The most conspicuous feature of this binding site is a phenylalanine in a surface loop, with a second phenylalanine directly before it and a third a few residues on. Aromatic rings offer a binder broad, greasy surfaces, while the exposed backbone around them offers hydrogen bonds. The loop belongs to a DUF3990 domain-containing protein from Lentimicrobium, and the sequence shown may be only one domain of it. The binder was a small protein of 64 residues. None of these proteins was made or tested; the structures and the binding outcomes alike are computed.

Target sequence: METTGHHTCSKRNGRSYILDHAPFFAGFNEKTHRLQFLGAGYYFWDDNIEMATKWGEDHYNNEYCILECKLNMPGGIFLDLVGNRSHMRYFRNVAVKYAESGYAREKWSLGSFIEHLKMLEKDRPGIFPFKVIRAVDLLPRDEHSKWYFVSGKRNYTLLDPRIVICITEKNALILQSKKIVYESL

Starting binder sequence: MPNTDEMTNEELGRYYLAVQSKPEGESPLSDDERKALYEIYMDRMRRSLARGDDTPDRYHVGEV

Backbone model:
């Protein structure tokens, strides 16, 4: 599967530096749950430049660039928690077992769960082989992603969902191209 | 990058947070070195869990 990923980053070091080095690595930190939603890696909005722009305005003091990247997500290394129901069922089943562990009692978050699975993969290859993870970032009050059809009714659909992609490696199999498509004024 | 093999879990946890909290381009480490540091940190986490020791993430200081 292929998609376009949008990566927001600081413009501080200039376009040449950004083209050479971005997307930038986000390390996992239990205390900063907000930036490590899917664990450590390189973060993108799934074909959503509007959300990438809002992110730059909100989190980079309006001093940002947006990278547009072509992402390849091969089925053997792609955990699709958006469109693959088998992956969703697998992930839920494993999450139930994680919830019963001593580790979960101290480290309960989606990011900490994913990081734990990555650790287990090193000991037992094949249980979590994924290098690309895609999930919906749902906020209870995120009205920007909703489209209402009947005034005053709870009758809507998501026409601009906040879909996040995290990749663990910038190799050419996954990250196929990159270009700067926006720089803040 | 300093010799992380000589670091205690406390030292490694503090160093990891300090490096990974910085905006891109402000770190003395390259992006590849930041990824390598993550790999080292996670390996220490894994080994410490297997021994029943305190893990390096217990030494992350403050709130972000």
């Amino acid at each position: 599967m292929e998609t376009t990923g949008h990566h927001t980053c600081s413009k501080r070091n200039g376009r040449s530096y950004i083209l050479d080095h971005a997307p930038f690595f986000a390390g996992f930190n239990e205390k900063t749950h907000r930036l490590q939603f899917l664990g450590a890696g390189y973060y993108f909005w799934d074909d959503n430049i509007e959300m990438a722009t809002k992110w730059g305005e909100d989190h980079y003091n309006n001093e940002y660039c947006i990278l547009e990247c072509k992402l390849n997500m091969p089925g053997g290394i792609f955990l699709d928690l958006v469109g693959n129901r088998s992956h969703m069922r697998y992930f839920r089943n494993v999450a139930v077992k994680y919830a019963e562990s001593g580790y979960a009692r101290e480290k309960w978050s989606l990011g900490s769960f994913i990081e734990h699975l990555k650790m287990l993969e090193k000991d037992r290859p094949g249980i979590f082989p994924f290098k690309v993870i895609r999930a919906v970032d749902l906020l209870p009050r995120d009205e920007h992603s909703k489209w209402y059809f009947v005034s005053g009714k709870r009758n809507y659909t998501l026409l601009d969902p906040r879909i996040v992609i995290c990749i663990t490696e910038k190799n050419a199999l996954i990250l196929q191209s990159k270009k700067i498509v926006y720089e803040s004024l | 990058m300093p010799n992380t093999d000589e670091m205690t879990n406390e030292e490694l946890g503090r160093y990891y947070l300090a490096v990974q909290s910085k905006p891109e381009g402000e770190s003395p480490l390259s992006d590849d070195e930041r990824k390598a540091l993550y790999e080292i940190y996670m390996d220490r986490m894994r080994r410490s869990l297997a021994r029943g020791d305190d893990t390096p993430d217990r030494y992350h200081v403050g709130e972000v």

On the target, the three rings are Phe24, Phe25 and Phe28. Around them lie a loop carrying Arg12 and Asn13, a strand with Tyr42, and a segment running from Thr168 to Lys170. Further off, a helix presents Glu115, His116, Met119 and Lys122, and a loop presents the basic Arg105 and Lys107. The site therefore mixes greasy and charged surfaces. The starting binder had no dependable predicted placement on it, so its own contacts could not be described. It served as the first parent sequence, and each step altered the parent sequence of the moment.

The first step combined Gly25Ala, in a binder loop, with His60Leu, in the binder's third helix. Neither old residue had a reliable contact to report. Relative to the parent sequence, the predicted affinity was neither raised nor lowered, and the parent was kept. In the model of the variant, Ala25 rested against the target's Arg12, while Leu60 made only a glancing contact with Lys31. These small hydrophobic contacts were probably too slight to matter by themselves.

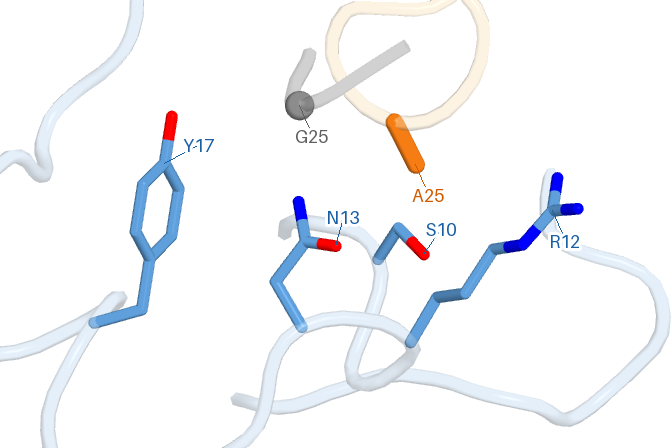
Gly25Ala, with the old side chain in gray, the new one in orange and the target's Ser10, Arg12, Asn13 and Tyr17 in blue. Here and below, any dashes link polar atoms that lie close in one sampled model; the description keeps to bonds found in a majority of the models.

The next step paired Glu24Ser, in the same binder loop, with Met42Glu, in the second helix. Again the parent offered no trustworthy contacts for either position. For this pair, the model expected binding to fall, and the parent sequence stayed as it was. The variant had no dependable placement either, so the contacts could not explain the decline or divide it between the two replacements.

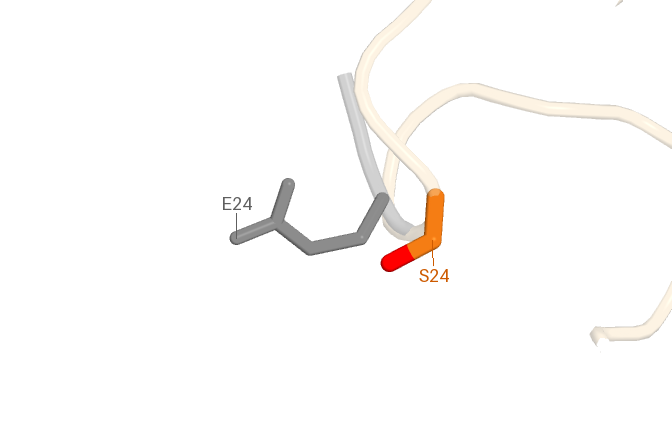
Glu24Ser, with the old binder laid onto the new pose and no target residue close enough to be drawn.

The third step introduced Leu17Arg in the first helix, Lys35Arg in the second and His60Leu in the third, still on the starting sequence, where none of the old residues had a defined partner. The result was a large predicted improvement in binding, and the triple variant became the new parent sequence. Arg17 now lay against the target's Phe28, and Leu60 packed on Phe28 and Leu35. Arg35 packed on Phe25 and its side chain hydrogen-bonded to the backbone of Thr168. Arginine probably suited this spot because it can both lie against an aromatic ring and form hydrogen bonds, but the three replacements were not separated.

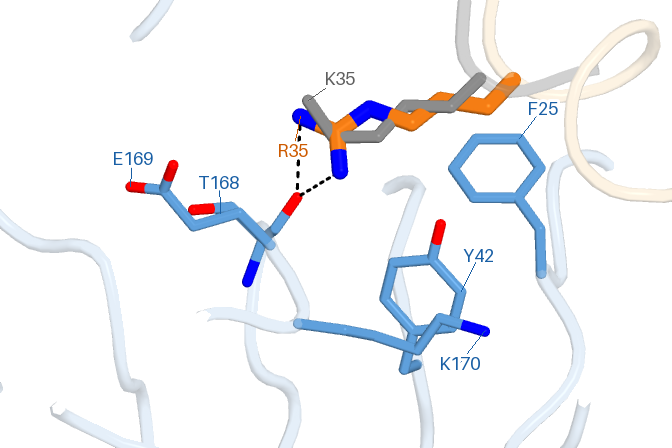
Lys35Arg beside the target's Phe25, Tyr42, Thr168, Glu169 and Lys170.

On this parent, Arg35Lys was tried together with Thr55Ile in the third helix. Arg35 had held Phe25 and the backbone of Thr168; Thr55 had no steady contact with the target. The pair appeared strongly detrimental to predicted binding and was not carried forward. The variant lost its dependable placement. Lysine keeps the positive charge but lacks arginine's flat, multiply hydrogen-bonding end group, which may be why it was a poor substitute, though Ile55 could have contributed.

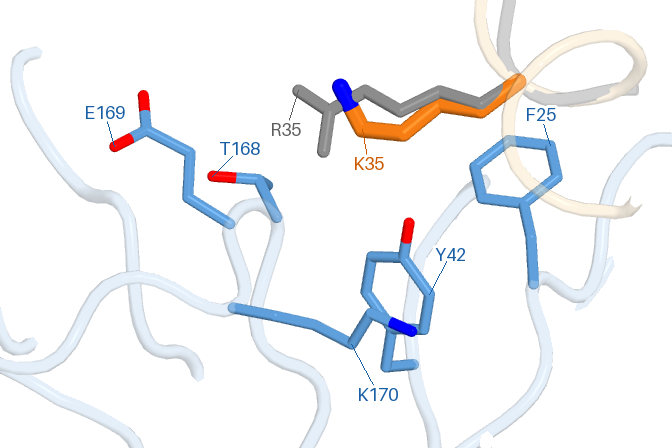
Arg35Lys beside the target's Phe25, Tyr42, Thr168, Glu169 and Lys170.

Position 35 changed again in the following step, as Arg35Leu, alongside its neighbor Arg34Gln. In the parent, the side chain of Arg34 hydrogen-bonded to the backbone of Phe25, next to the contacts of Arg35 described above. Bearing both substitutions, the binder was predicted to bind the target far less strongly, and the parent was retained. No reliable pose remained. A likely reason is the loss of two positive charges, and leucine in addition cannot form side-chain hydrogen bonds.

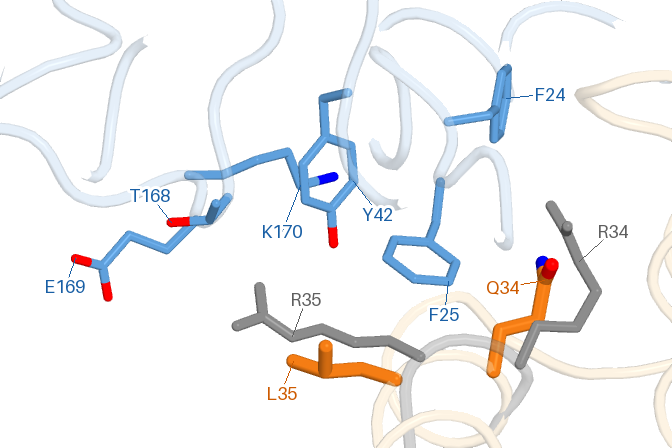
Arg35Leu and Arg34Gln beside the target's Phe24, Phe25, Tyr42, Thr168, Glu169 and Lys170.

Next came a triple change within the second helix: Asp31Asn, Arg34Gln and Arg35Met. Asp31 had packed on Phe24 and Phe25, and its side chain had hydrogen-bonded to the backbone of Phe25; the two arginines made the contacts already given. Relative to the parent sequence, the predicted affinity was greatly lowered, and the variant was set aside. The placement was again undependable. All three replacements removed a charge, which plausibly weakened the hold on this polar rim, but their shares cannot be told apart.

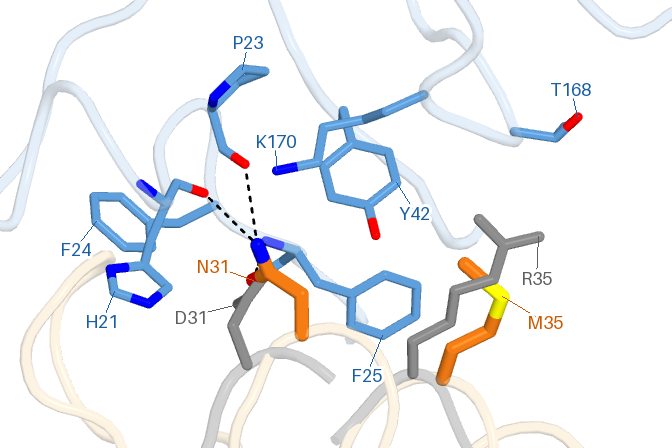
Asp31Asn and Arg35Met beside the target's His21, Pro23, Phe24, Phe25, Tyr42, Thr168 and Lys170.

The step after that combined Ser21Gly, at the end of the first helix, with Pro56Leu in the third. Ser21 had packed on the target's Glu30, whereas Pro56 had no steady contact. For the pair, the model expected binding to rise, and the variant became the parent sequence. Gly21 only grazed Phe28 and Glu30, and Leu56 still had no steady partner. Elsewhere, Asp54 gained a salt bridge with Arg105, Asp57 a hydrogen bond to His116, and Val61 a contact with Trp108, while Gln20 let go of Phe25 and Leu60 of Phe28. The new pairing of opposite charges at Arg105 may have helped, but the replaced residues themselves do not explain the gain.

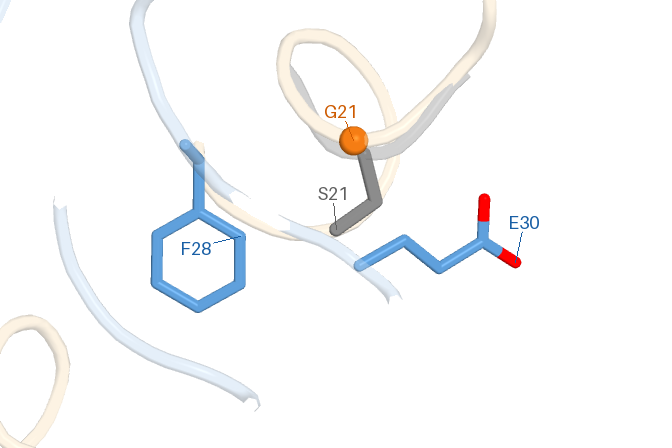
Ser21Gly beside the target's Phe28 and Glu30.

Tyr38Phe was then made alone, in the middle of the second helix. Tyr38 had packed on Phe25, Ala40 and Glu115 and hydrogen-bonded to Glu115 and Lys118. Introducing phenylalanine gave no predicted shift in binding, and the parent was kept. Phe38 held the same packing but lost the hydrogen bonds, and Arg35 gained a contact with Tyr42. The aromatic ring, common to both residues, probably supplied most of what mattered here.

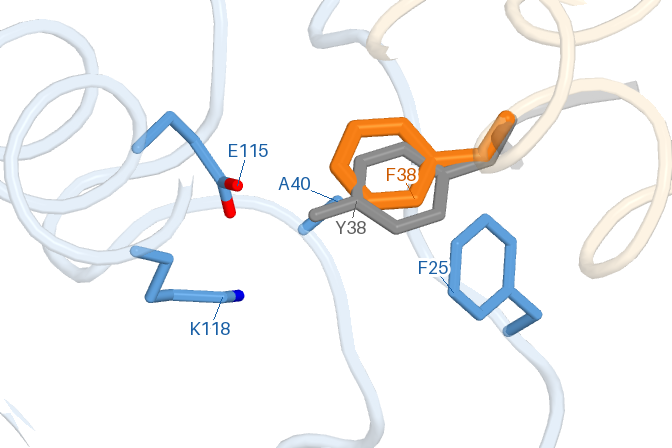
Tyr38Phe beside the target's Phe25, Ala40, Glu115 and Lys118.

Arg34Leu and Asp54Glu followed together. Arg34 still hydrogen-bonded to the backbone of Phe25, and Asp54, in the third helix, packed on Arg105 and formed a salt bridge with it. The combination appeared detrimental to predicted binding and was not adopted. Glu54 kept the salt bridge, but Leu34 merely brushed Phe25. Leu60 regained Phe28, while Asp31 lost its packing on Phe25 and Met42 its contact with Met119. Leucine's inability to replace the hydrogen bond is the likelier cause, though the pair was not separated.

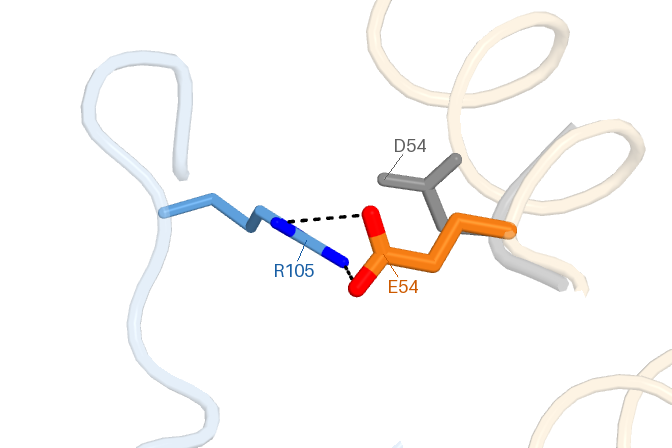
Asp54Glu beside the target's Arg105.

The next pair replaced arginines with methionine, as Arg17Met and Arg35Met. Arg17 had packed on Phe28; Arg35 had packed on Phe25 and hydrogen-bonded to the backbone of Thr168. With both methionines, the binder was predicted to bind the target far less strongly, so the parent stood. The greasy contacts survived: Met17 still lay on Phe28 and Met35 on Phe25. What disappeared was the hydrogen bond at Thr168, which methionine could not supply, and this probably accounted for part of the loss.

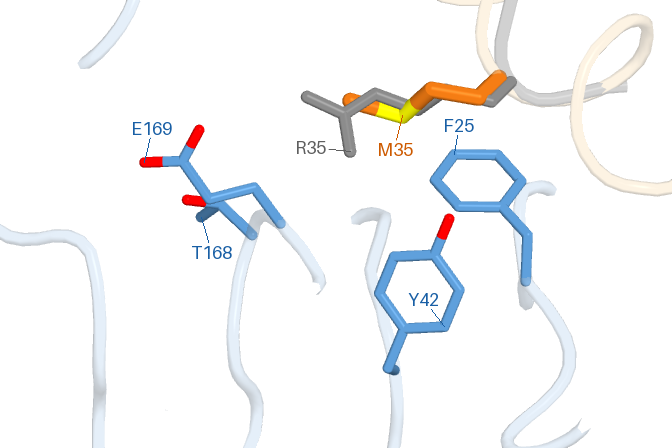
Arg35Met beside the target's Phe25, Tyr42, Thr168 and Glu169.

Gly25Ser was then combined with Tyr38Ile. Gly25 had lightly touched Arg12 and Asn13, and Tyr38 had the packing and hydrogen bonds described earlier. Relative to the parent sequence, the predicted affinity was greatly lowered, and neither replacement was kept. Ser25 repeated glycine's light touch. Ile38 kept Ala40 and Glu115 but lost Phe25 and the hydrogen bonds, and Asp31 lost its packing on Phe24 and its hydrogen bond to the backbone of Phe25. Some contacts appeared in exchange, including Arg34 on Phe25. Since Phe38 had been tolerated, the missing aromatic ring is a more plausible culprit than the missing hydroxyl, although Ser25 remains a possible contributor.

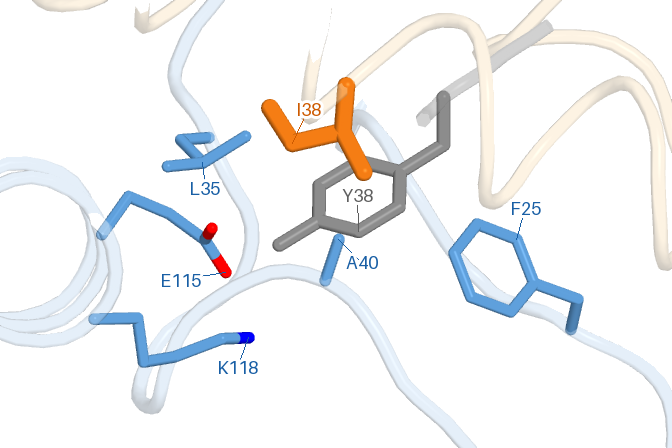
Tyr38Ile beside the target's Phe25, Leu35, Ala40, Glu115 and Lys118.

Glu39Asp, again in the second helix, was made alone. Glu39 had formed a salt bridge with the target's Lys122. For this replacement, the model expected binding to hold, and the parent was unchanged. Asp39 had no steady contact, presumably because its side chain is shorter. Gln20 gained packing on Phe25 and Phe28, while Val61 lost Trp108. That salt bridge apparently contributed little.

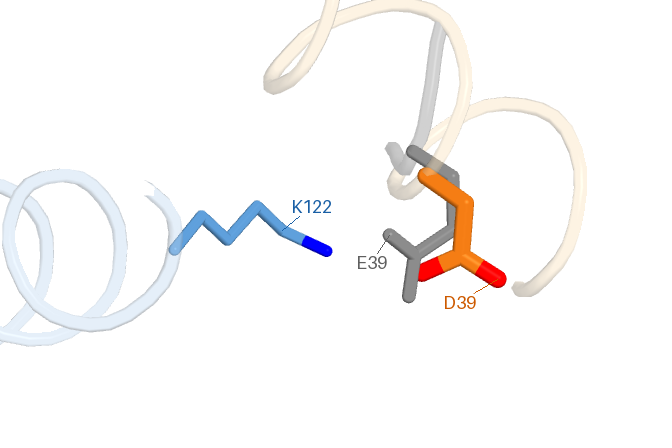
Glu39Asp beside the target's Lys122.

Gly25Ala then returned, this time alone and on the current parent, where Gly25 lightly touched Arg12 and Asn13. It gave a predicted improvement in binding and was carried forward as the new parent sequence. Ala25 packed on Arg12, while Val61 lost its contact with Trp108. The added methyl group probably gave the arginine something firmer to rest on.

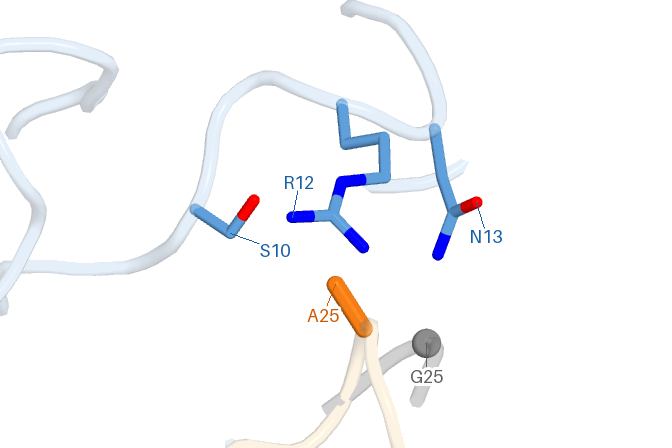
Gly25Ala beside the target's Ser10, Arg12 and Asn13.

The next step joined Tyr16Phe and Gln20Leu, both in the first helix, with Arg34Pro in the second. Tyr16 had packed on Gly27 and Phe28 and hydrogen-bonded through its side chain to the backbone of Gly27; Gln20 had packed on Gly27; Arg34 had hydrogen-bonded to the backbone of Phe25. The trio appeared strongly detrimental to predicted binding and was rejected. Phe16 kept Phe28, Pro34 packed on Phe25, and Leu20 formed a backbone-to-backbone hydrogen bond with Phe28. Arg35 gained a salt bridge with Glu169, but Asp31 lost its salt bridge with Lys170 and its hold on Phe24 and Phe25, turning to His21 instead. Neither phenylalanine nor proline could replace the lost side-chain hydrogen bonds, a probable part of the cause.

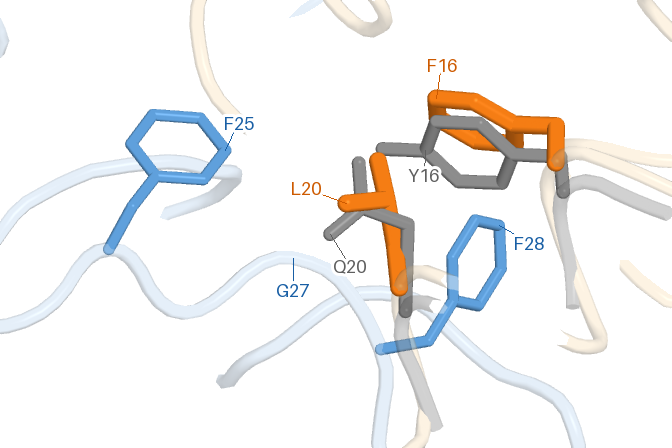
Gln20Leu and Tyr16Phe beside the target's Phe25, Gly27 and Phe28.

Gly21Asn, Asp57Tyr and Glu63Tyr were tried together next. Gly21 had grazed Phe28 and Glu30. Asp57, in the third helix, and Glu63, in the loop after it, each packed on Arg105 and formed a salt bridge with it; Asp57 also hydrogen-bonded to His116, and Glu63 touched Lys107. Bearing these substitutions, the binder was predicted to bind the target less strongly, and the parent was retained. Both tyrosines still packed on Arg105, and Tyr57 reached Trp108, but the salt bridges were gone. Asn21 packed on Thr32, and Arg17 moved from Phe28 to Asn29 and Lys31. Lost negative charge opposite Arg105 is a reasonable explanation, though not an isolated one.

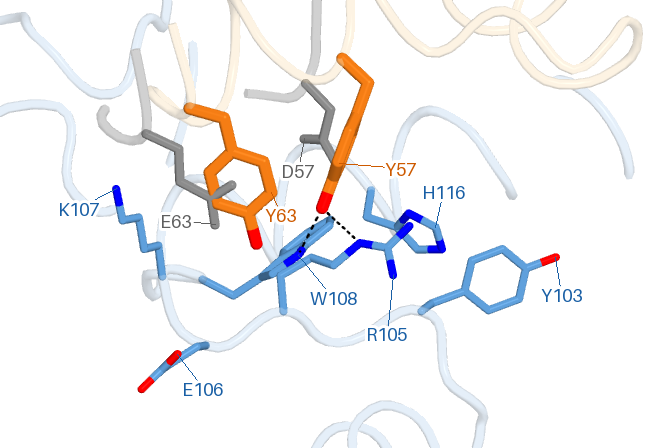
Asp57Tyr and Glu63Tyr beside the target's Tyr103, Arg105, Glu106, Lys107, Trp108 and His116.

Arg17Leu, Asp57Phe and Arg58Tyr formed another triple change. Arg17 had packed on Phe28, Asp57 had its salt bridge and hydrogen bond, and Arg58 had packed on Arg105 despite their like charges. Relative to the parent sequence, the predicted affinity was greatly lowered, and the parent was kept. Leu17 still packed on Phe28, but Phe57 only brushed Tyr103 and Tyr58 found no steady partner. Tyr16 lost Phe28, Met42 lost Met119, and Leu60 lost a backbone-to-backbone hydrogen bond with Leu35. Removing the acid opposite Arg105 probably hurt, with the other replacements' shares unknown.

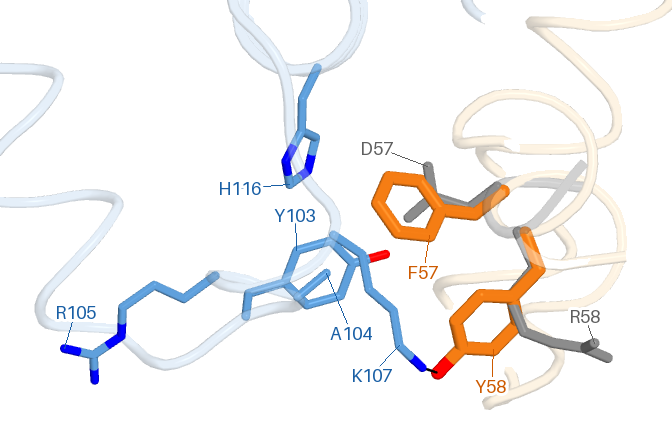
Asp57Phe and Arg58Tyr beside the target's Tyr103, Ala104, Arg105, Lys107 and His116.

The steps ended there, leaving the parent formed by the lone Gly25Ala as the best design. It differed from the starting binder by Leu17Arg, Ser21Gly, Gly25Ala, Lys35Arg, Pro56Leu and His60Leu, and its predicted binding was far stronger.

Final binder sequence: MPNTDEMTNEELGRYYRAVQGKPEAESPLSDDERRALYEIYMDRMRRSLARGDDTLDRYLVGEV

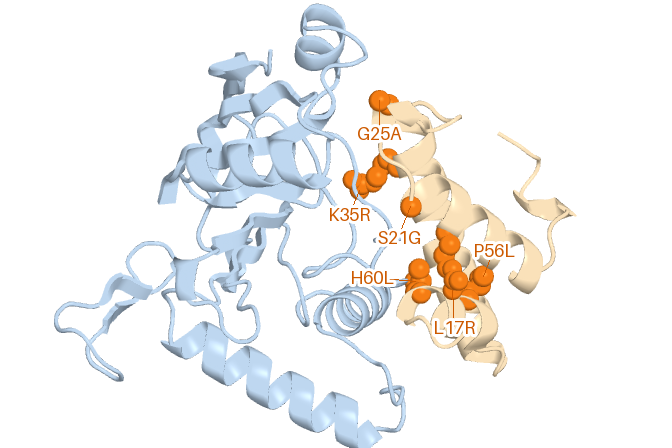
The whole final complex, with the target in pale blue, the binder in pale orange and the side chains that differ from the start as orange spheres.

For this target, the predictions favored a binder whose second helix gripped the phenylalanine loop with both charge and ring. Position 35 called for arginine: lysine, leucine and methionine all accompanied large predicted losses, though never as lone changes. Position 34 also favored arginine, since glutamine, leucine and proline all came with declines, again in company. Asp31 seemed worth keeping, on thinner evidence. Position 38 wanted an aromatic ring, and phenylalanine served as well as tyrosine. In the loop, alanine at position 25 was favored over glycine in the later parent, though it made no difference when paired with Leu60 at the outset.

Facing Arg105, the predictions favored acids at positions 54, 57 and 63. Glutamate at 54 preserved the salt bridge, whereas aromatic replacements at 57 and 63 lost theirs. Not every salt bridge counted, however, as Glu39 showed. Near Phe28, Tyr16, Arg17 and Leu60 belonged to the favored arrangement, but their separate contributions remain unresolved. The main thing to avoid was trading the polar side chains around Phe25 and Arg105 for greasy ones: packing often survived such exchanges, while the hydrogen bonds and salt bridges did not.